# Mutating a nanobody against a putative quinol monooxygenase

The target was a putative quinol monooxygenase from Ilumatobacter, possibly a single domain of it. All structures and binding effects described here were computed, and none was measured.

Target: MSKVSVIAKITANEGQRSDMIAAMGTMMEHVEANEPDTLKYILMEDGQDDDVVWMYEEYTDDEAFQAHGTSDTMKELGAALRPYAAGRPQVIVCNPVRGKGL

Starting nanobody: EVQLQESGGGLVQAGGSLRLSCAASGSTSSILLVGWYRQAPGKQREVVAVITRSGRTTYVDSVKGRFTISRDNAKNTVYLQMNSLKPEDTAVYYCNVPLYDPFSEGEWGKGTLVTVSS

Co-folded model of the target and the binder:
Amino acid sequence: MSKVSVIAKITANEGQRSDMIAAMGTMMEHVEANEPDTLKYILMEDGQDDDVVWMYEEYTDDEAFQAHGTSDTMKELGAALRPYAAGRPQVIVCNPVRGKGL
Amino acid sequence: EVQLQESGGGLVQAGGSLRLSCAASGSTSSILLVGWYRQAPGKQREVVAVITRSGRTTYVDSVKGRFTISRDNAKNTVYLQMNSLKPEDTAVYYCNVPLYDPFSEGEWGKGTLVTVSS
Repeated sequence: MSKVSVIAKITANEGQRSDMIAAMGTMMEHVEANEPDTLKYILMEDGQDDDVVWMYEEYTDDEAFQAHGTSDTMKELGAALRPYAAGRPQVIVCNPVRGKGL
Repeated sequence: EVQLQESGGGLVQAGGSLRLSCAASGSTSSILLVGWYRQAPGKQREVVAVITRSGRTTYVDSVKGRFTISRDNAKNTVYLQMNSLKPEDTAVYYCNVPLYDPFSEGEWGKGTLVTVSS
């Protein structure tokens, strides 16, 4: 089975990046407690653009990725983020090949 | 963003066959699953068949054994093979793809009409 990696860029409304990060907290806690097949779920601030947040994610396989993506918690995340997000996430889905940390 | 294009509908006699296609373009790697739905005149839209990223399939009872959903990853296309068609299969058929996007309600195609005459 092939692991799935996701890189996502989420842009906040001007001045609202920290609010958006706080709104992600419920999902961060949910993943930690309830999604053993979500192997990485890492929230990052862009080092140059104060409006931008990045996610790096890794899943055991396609089923794990699909389960996370279609969960009720994902729908709740959408509602929580909507006041602070400037647009839709840009999402890149990959299969990792090799590297440190795999 | 994903664009969907359905094709393959038409007029067919009862007992006949059609193959519907749902071709996806754009950011297709974020598609979580593909579903075929149908809506007959005066009725609510109902799910017909679903195929997941891993290839697992499910069907509504009324089409089991007659319809087959399949995927061609090289063409980014999902098919619905419809055999042993009945007049009650007459409907507009739509494909739908939920995306990995918390703000998305999914993408729908424009639909393709299937008419099954007795």

Numbering runs sequentially along each chain rather than following an antibody scheme.

The binder's CDR1 and CDR2 lay along the target helix spanning Asp62 to Thr70. Binder Leu32 rested on target Phe65, Gly69 and Thr70, while binder Arg53 formed a salt bridge with target Asp62. From CDR3, Tyr100 reached target Val6, Phe65 and Met74 and hydrogen-bonded to Glu57, Tyr59 and His68. Binder Asp101 paired with target Arg88, and binder Phe103 sat where the target's helix around Leu81 met the loop from Ala85 to Pro89.

Each variant was built on the incumbent, the best design up to that point, and compared with it.

## S30D + S54N + F103L

This variant was predicted to be far looser than the starting design. No reliable pose emerged, so its contacts could not be read. Leucine may have filled less of the site around target Leu81 and Pro89 than binder Phe103 had, but the changes beside target Val91 and Glu63 could also have contributed.

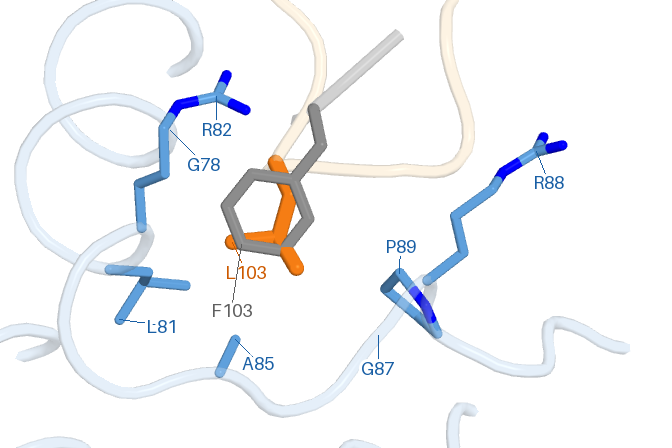
F103L near target Leu81, Arg82 and Pro89, with the old side chain gray, the new one orange and target residues blue. These views use one predicted model apiece and draw its polar contacts as dashes; the text goes by what most predictions agree on, which may be fewer bonds.

## S30T + L99I

The computed call was better, and the pair became the incumbent. In CDR1, Ser30 had only grazed target Val91 and Val93, whereas Thr30 settled against Val91, plausibly through its added methyl group. Binder Ile99 stayed as marginal to target Arg88 as leucine had been. Neither mutation was tested alone.

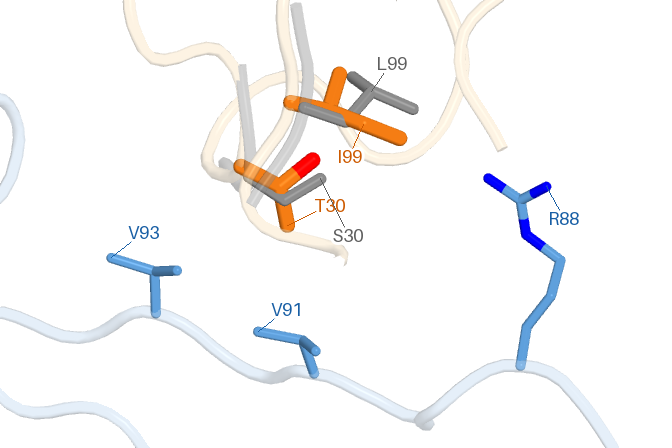
S30T and L99I with target Arg88, Val91 and Val93.

## S54D + F103D

These mutations left the predicted hold far looser, and no dependable pose was found. Asp103 would put a charge where the binder's ring had met target Leu81, Ala85 and Pro89. Binder Asp54 would face acidic target Asp62 and Glu63. Either mismatch could have been costly.

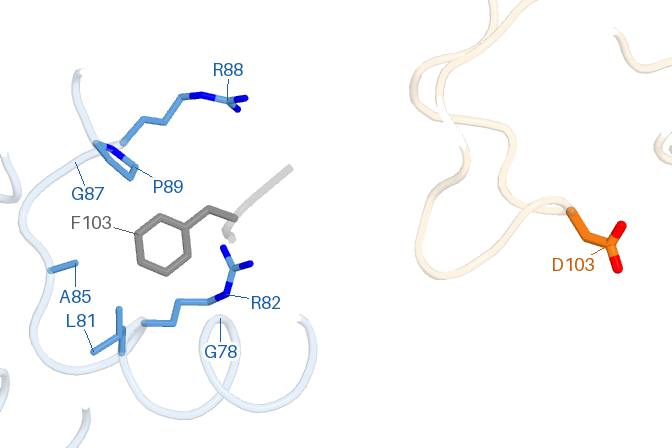
F103D laid onto the incumbent's pose, near target Leu81, Arg82 and Arg88.

## P98V

P98V was classed as enhancing predicted affinity and joined the incumbent. Pro98, at the base of CDR3, had made no lasting target contact, and valine only brushed target Thr70. Elsewhere, binder Leu33 gained packing on Thr70, and binder Glu107 formed a salt bridge with target Arg88. Removing proline's backbone constraint may have let the loops seat better.

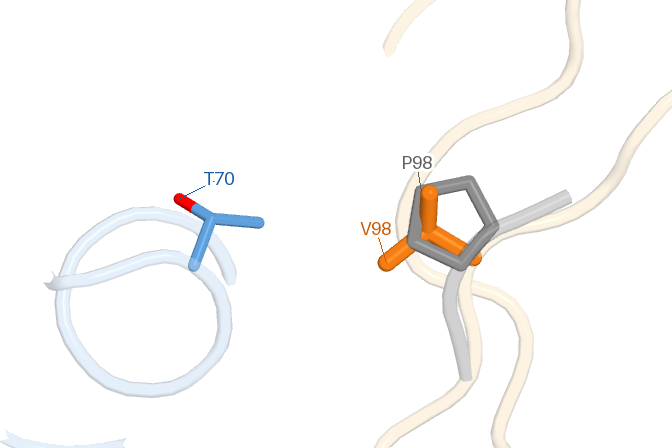
P98V beside target Thr70.

## E105D

In the modelled complex, E105D bound about as favorably as the incumbent and was not kept. Neither side chain at this CDR3 position touched the target consistently, so shortening it while preserving its charge probably changed little.

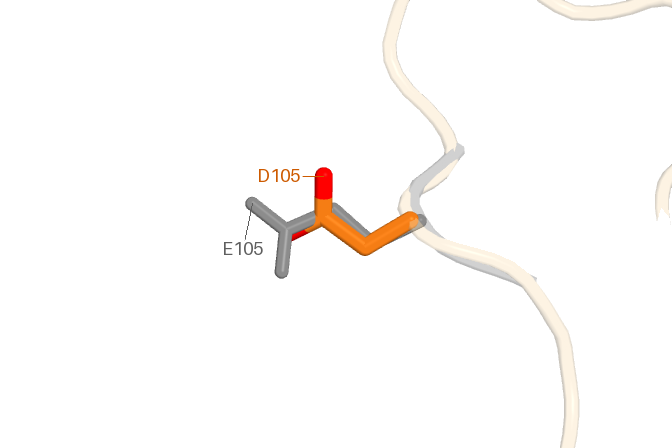
E105D, with no target residue close enough to draw.

## L32M + S104G

The prediction pointed to a looser binder. Binder Met32 kept target Phe65 and reached Gln66, but gave up leucine's contacts with Gly69 and Thr70. An unbranched chain may have fitted this helix face less snugly. Binder Gly104 skimmed target Arg88 as serine had, though it could have made CDR3 floppier.

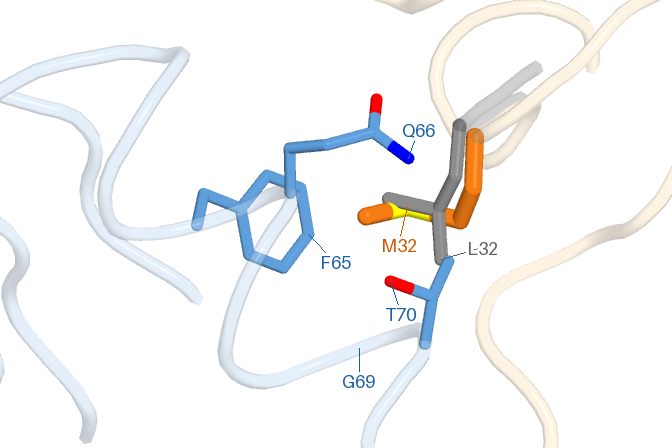
L32M with target Phe65, Gln66, Gly69 and Thr70.

## L33T + Y100I + F103L

The modelled verdict was worse. Binder Ile100, lacking tyrosine's hydroxyl and reach, lost the hydrogen bonds to target Glu57, Tyr59 and His68 and packed only on Phe65. Binder Leu103 lost target Leu81 and Ala85, and binder Thr33 drew back from Gln66 and Thr70. All three side chains had shrunk, and their costs could not be separated.

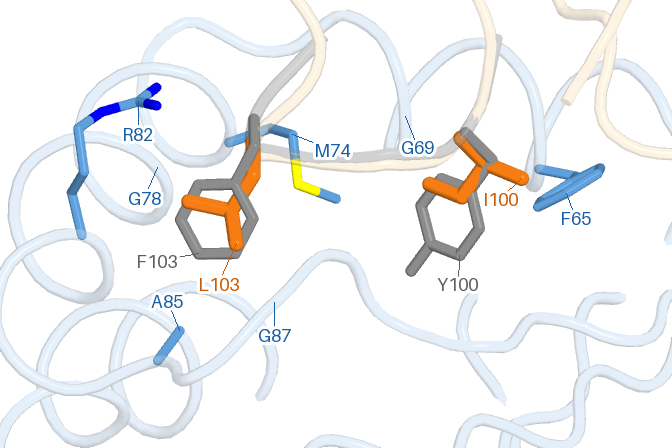
Y100I and F103L among target Phe65, Met74, Gly78 and Arg82.

## T52I + Y100R

This pair greatly loosened the computed grip and yielded no trustworthy pose. Arg100 replaced the binder's aromatic ring with a flexible cation, probably a poor fit among target Val6, Phe65 and Met74 despite nearby Glu57. Binder Ile52 also removed a hydroxyl beside target Gln66.

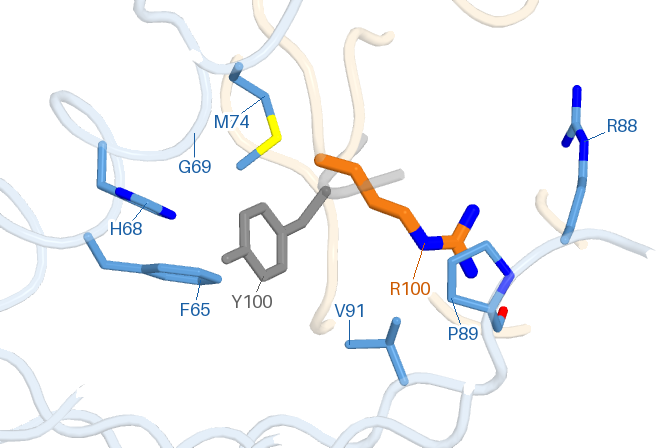
Y100R laid onto the incumbent's pose, near target Phe65, His68 and Met74.

## S29D + R53S + D101G

This combination was classed as strongly reducing predicted affinity. Binder Ser53 hydrogen-bonded to target Asp62 and Gln66, but lacked arginine's salt bridge and its packing on Phe65. Binder Gly101 forfeited the salt bridge to target Arg88, while binder Asp29 remained at the fringe of target Val93. Losing both ion pairs was a plausible cause.

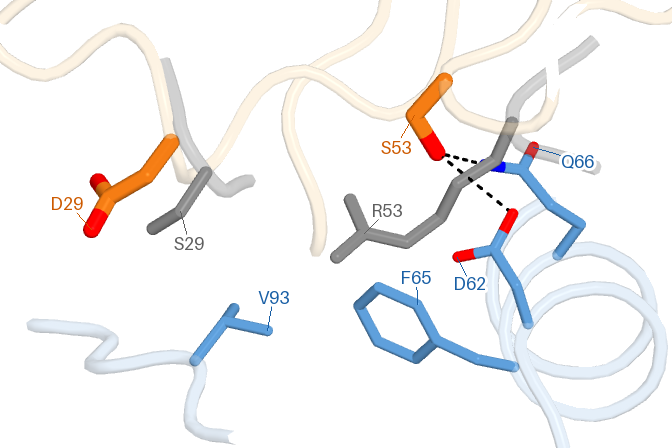
R53S and S29D with target Asp62, Phe65, Gln66 and Val93.

## L32V + S104D

In the model, this variant bound far less favorably than the incumbent. The shorter binder Val32 held target Phe65 but no longer reached Gly69 or Thr70. Binder Asp104 formed no salt bridge with target Arg88, and binder Glu107 lost its own. Binder Arg53 also lost its backbone hydrogen bond to target Gln66, suggesting a wider shift.

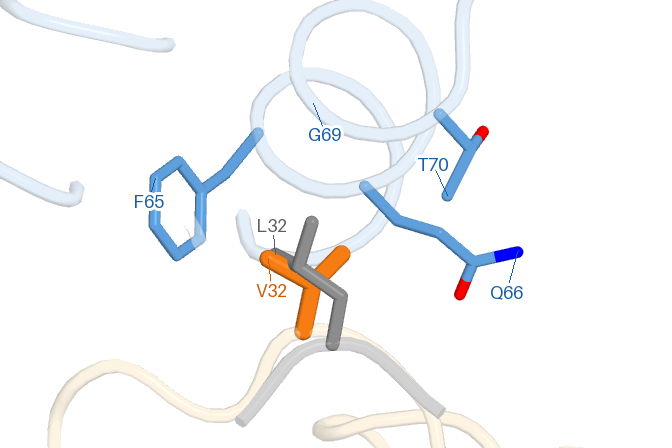
L32V facing target Phe65, Gly69 and Thr70.

## R53Y

The binder was expected to be much looser. Its Tyr53 preserved the packing on target Asp62 and Phe65 and the backbone hydrogen bond to Gln66, but could not form the salt bridge. The binder's Leu33 contact with target Thr70 and Glu107 pairing with target Arg88 also disappeared. This lone mutation suggested that bulk could not replace positive charge beside Asp62.

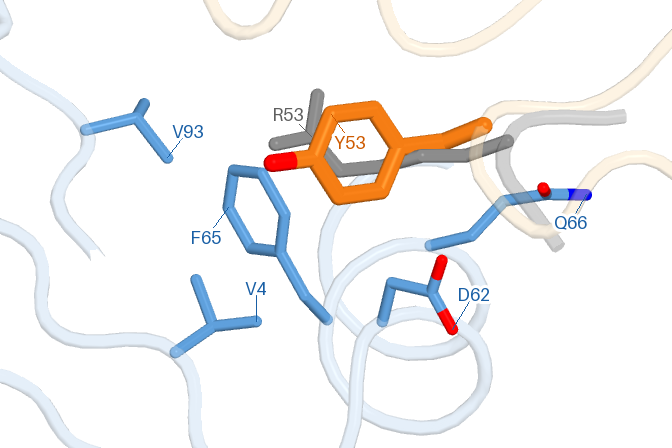
R53Y with target Asp62, Phe65 and Gln66.

## L32I + F103H

The computed call was far worse. Binder His103 retained target Gly78 and Arg82 but lost Leu81, Ala85, Arg88 and Pro89, so a smaller, more polar ring seemed to fill the site poorly. Binder Ile32 exchanged target Thr70 for Gln66, which may have added to the cost.

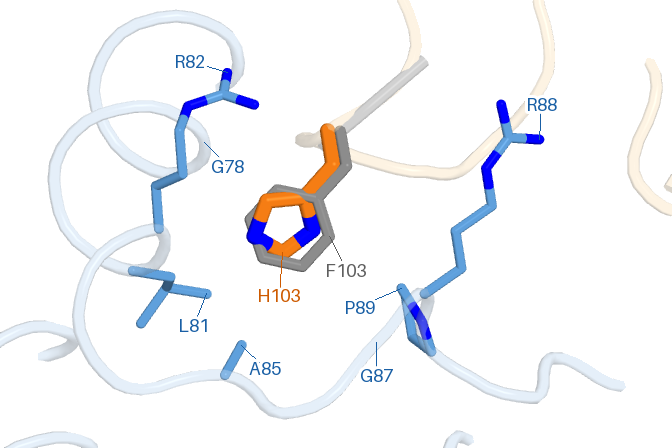
F103H amid target Gly78, Leu81, Arg82 and Pro89.

## F103R

F103R left the predicted hold looser. Binder Arg103 touched target Gly87 and hydrogen-bonded to its backbone, but abandoned phenylalanine's broad packing and brought a positive charge close to target Arg82. Made alone, this change was the most direct evidence that the site favored a nonpolar ring over a cation.

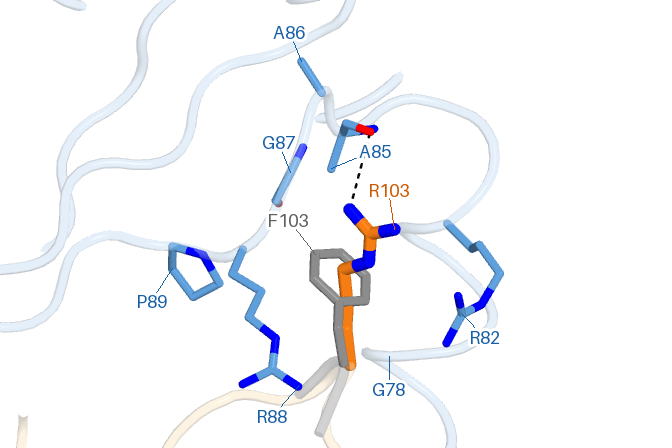
F103R with target Arg82, Gly87 and Arg88.

## L33R + S54A + T57I

This trio was classed as raising predicted affinity and became the incumbent. Binder Ala54 traded serine's hydrogen bond to target Glu63 for packing on both Asp62 and Glu63 and a backbone hydrogen bond to Gln66. Binder Arg53 gained packing on Gln66 as Thr52 lost it, so CDR2 may have reseated. Binder Arg33 only grazed target Thr70, and binder Ile57 made no persistent contact. No single mutation could be credited.

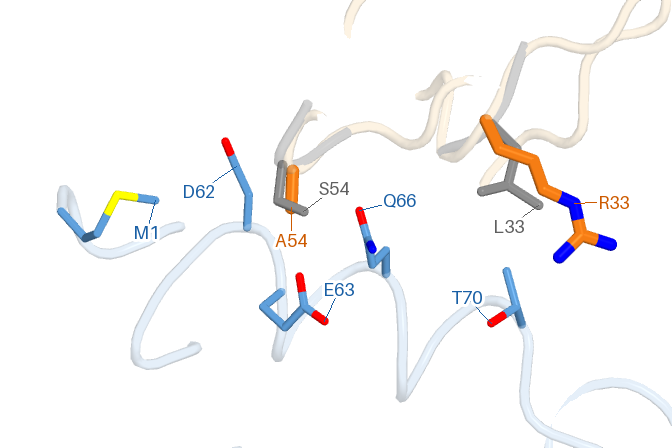
S54A and L33R with target Asp62, Glu63, Gln66 and Thr70.

## L32D + R53P + E107P

This variant was modelled as binding far less favorably, without a credible pose. Binder Asp32 would set a charge against target Phe65, and binder Pro53 would remove the salt bridge to target Asp62. The prolines at 53 and 107 may also have distorted the binder's loops.

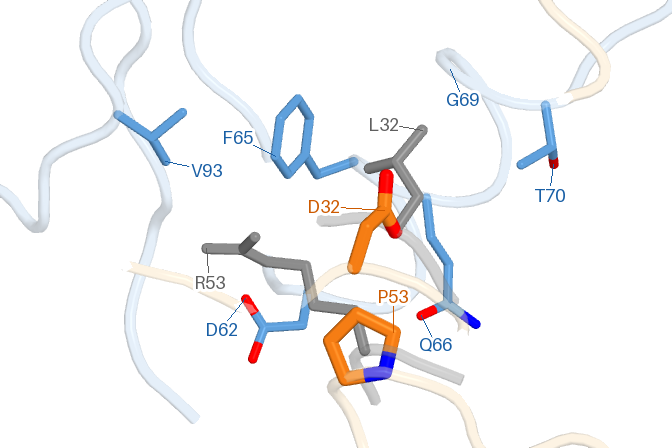
R53P and L32D laid onto the incumbent's pose, near target Asp62, Phe65 and Thr70.

## D101T + F103Y + E107R

The prediction indicated a looser binder. Binder Thr101 lost the salt bridge to target Arg88 and binder Arg107 brought a like charge near it, although binder Glu105 stepped in as a partner. Binder Tyr103 lost target Leu81, Arg82 and Ala85, perhaps because its hydroxyl displaced the ring.

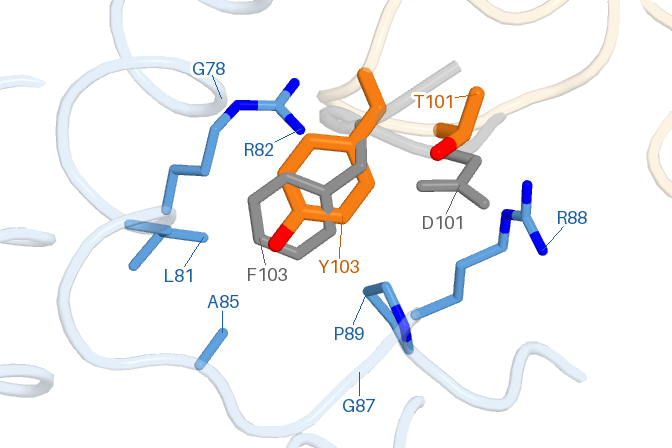
F103Y and D101T with target Leu81, Arg82, Arg88 and Pro89.

## The final design

The overall best carried S30T + L33R + S54A + T57I + P98V + L99I and was predicted to bind far better than the start. In its confidently modelled interface, binder Arg56 also paired with target Glu63, and binder Thr52 hydrogen-bonded to target Gln66.

Final nanobody: EVQLQESGGGLVQAGGSLRLSCAASGSTSTILRVGWYRQAPGKQREVVAVITRAGRITYVDSVKGRFTISRDNAKNTVYLQMNSLKPEDTAVYYCNVVIYDPFSEGEWGKGTLVTVSS

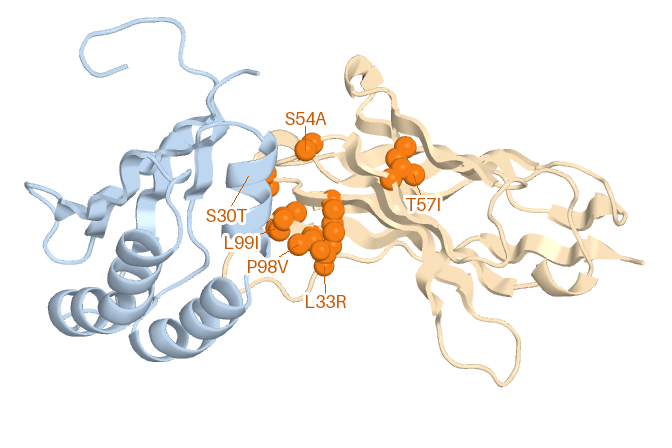
The final complex, with the target pale blue, the binder pale orange and side chains that differ from the start as orange spheres.

## What the target wants from a binder

The predictions favored two aromatic anchors in the binder's CDR3: Phe103 against target Leu81, Ala85 and Pro89, and Tyr100 bonding to target Glu57, Tyr59 and His68. They also favored binder Leu32 on the helix face at target Phe65, and complementary charges, with binder Arg53 at target Asp62 and binder Asp101 at target Arg88. Of these positions, only 53 and 103 were mutated alone, so the others are less certain.

Predicted gains came around that core, with Val98 at the base of CDR3 and with combinations containing small, neutral Thr30 or Ala54. The predictions argued against shrinking the anchors or making them more polar, removing either ion pair, and placing like charges beside the target's acidic helix or its Arg82 and Arg88.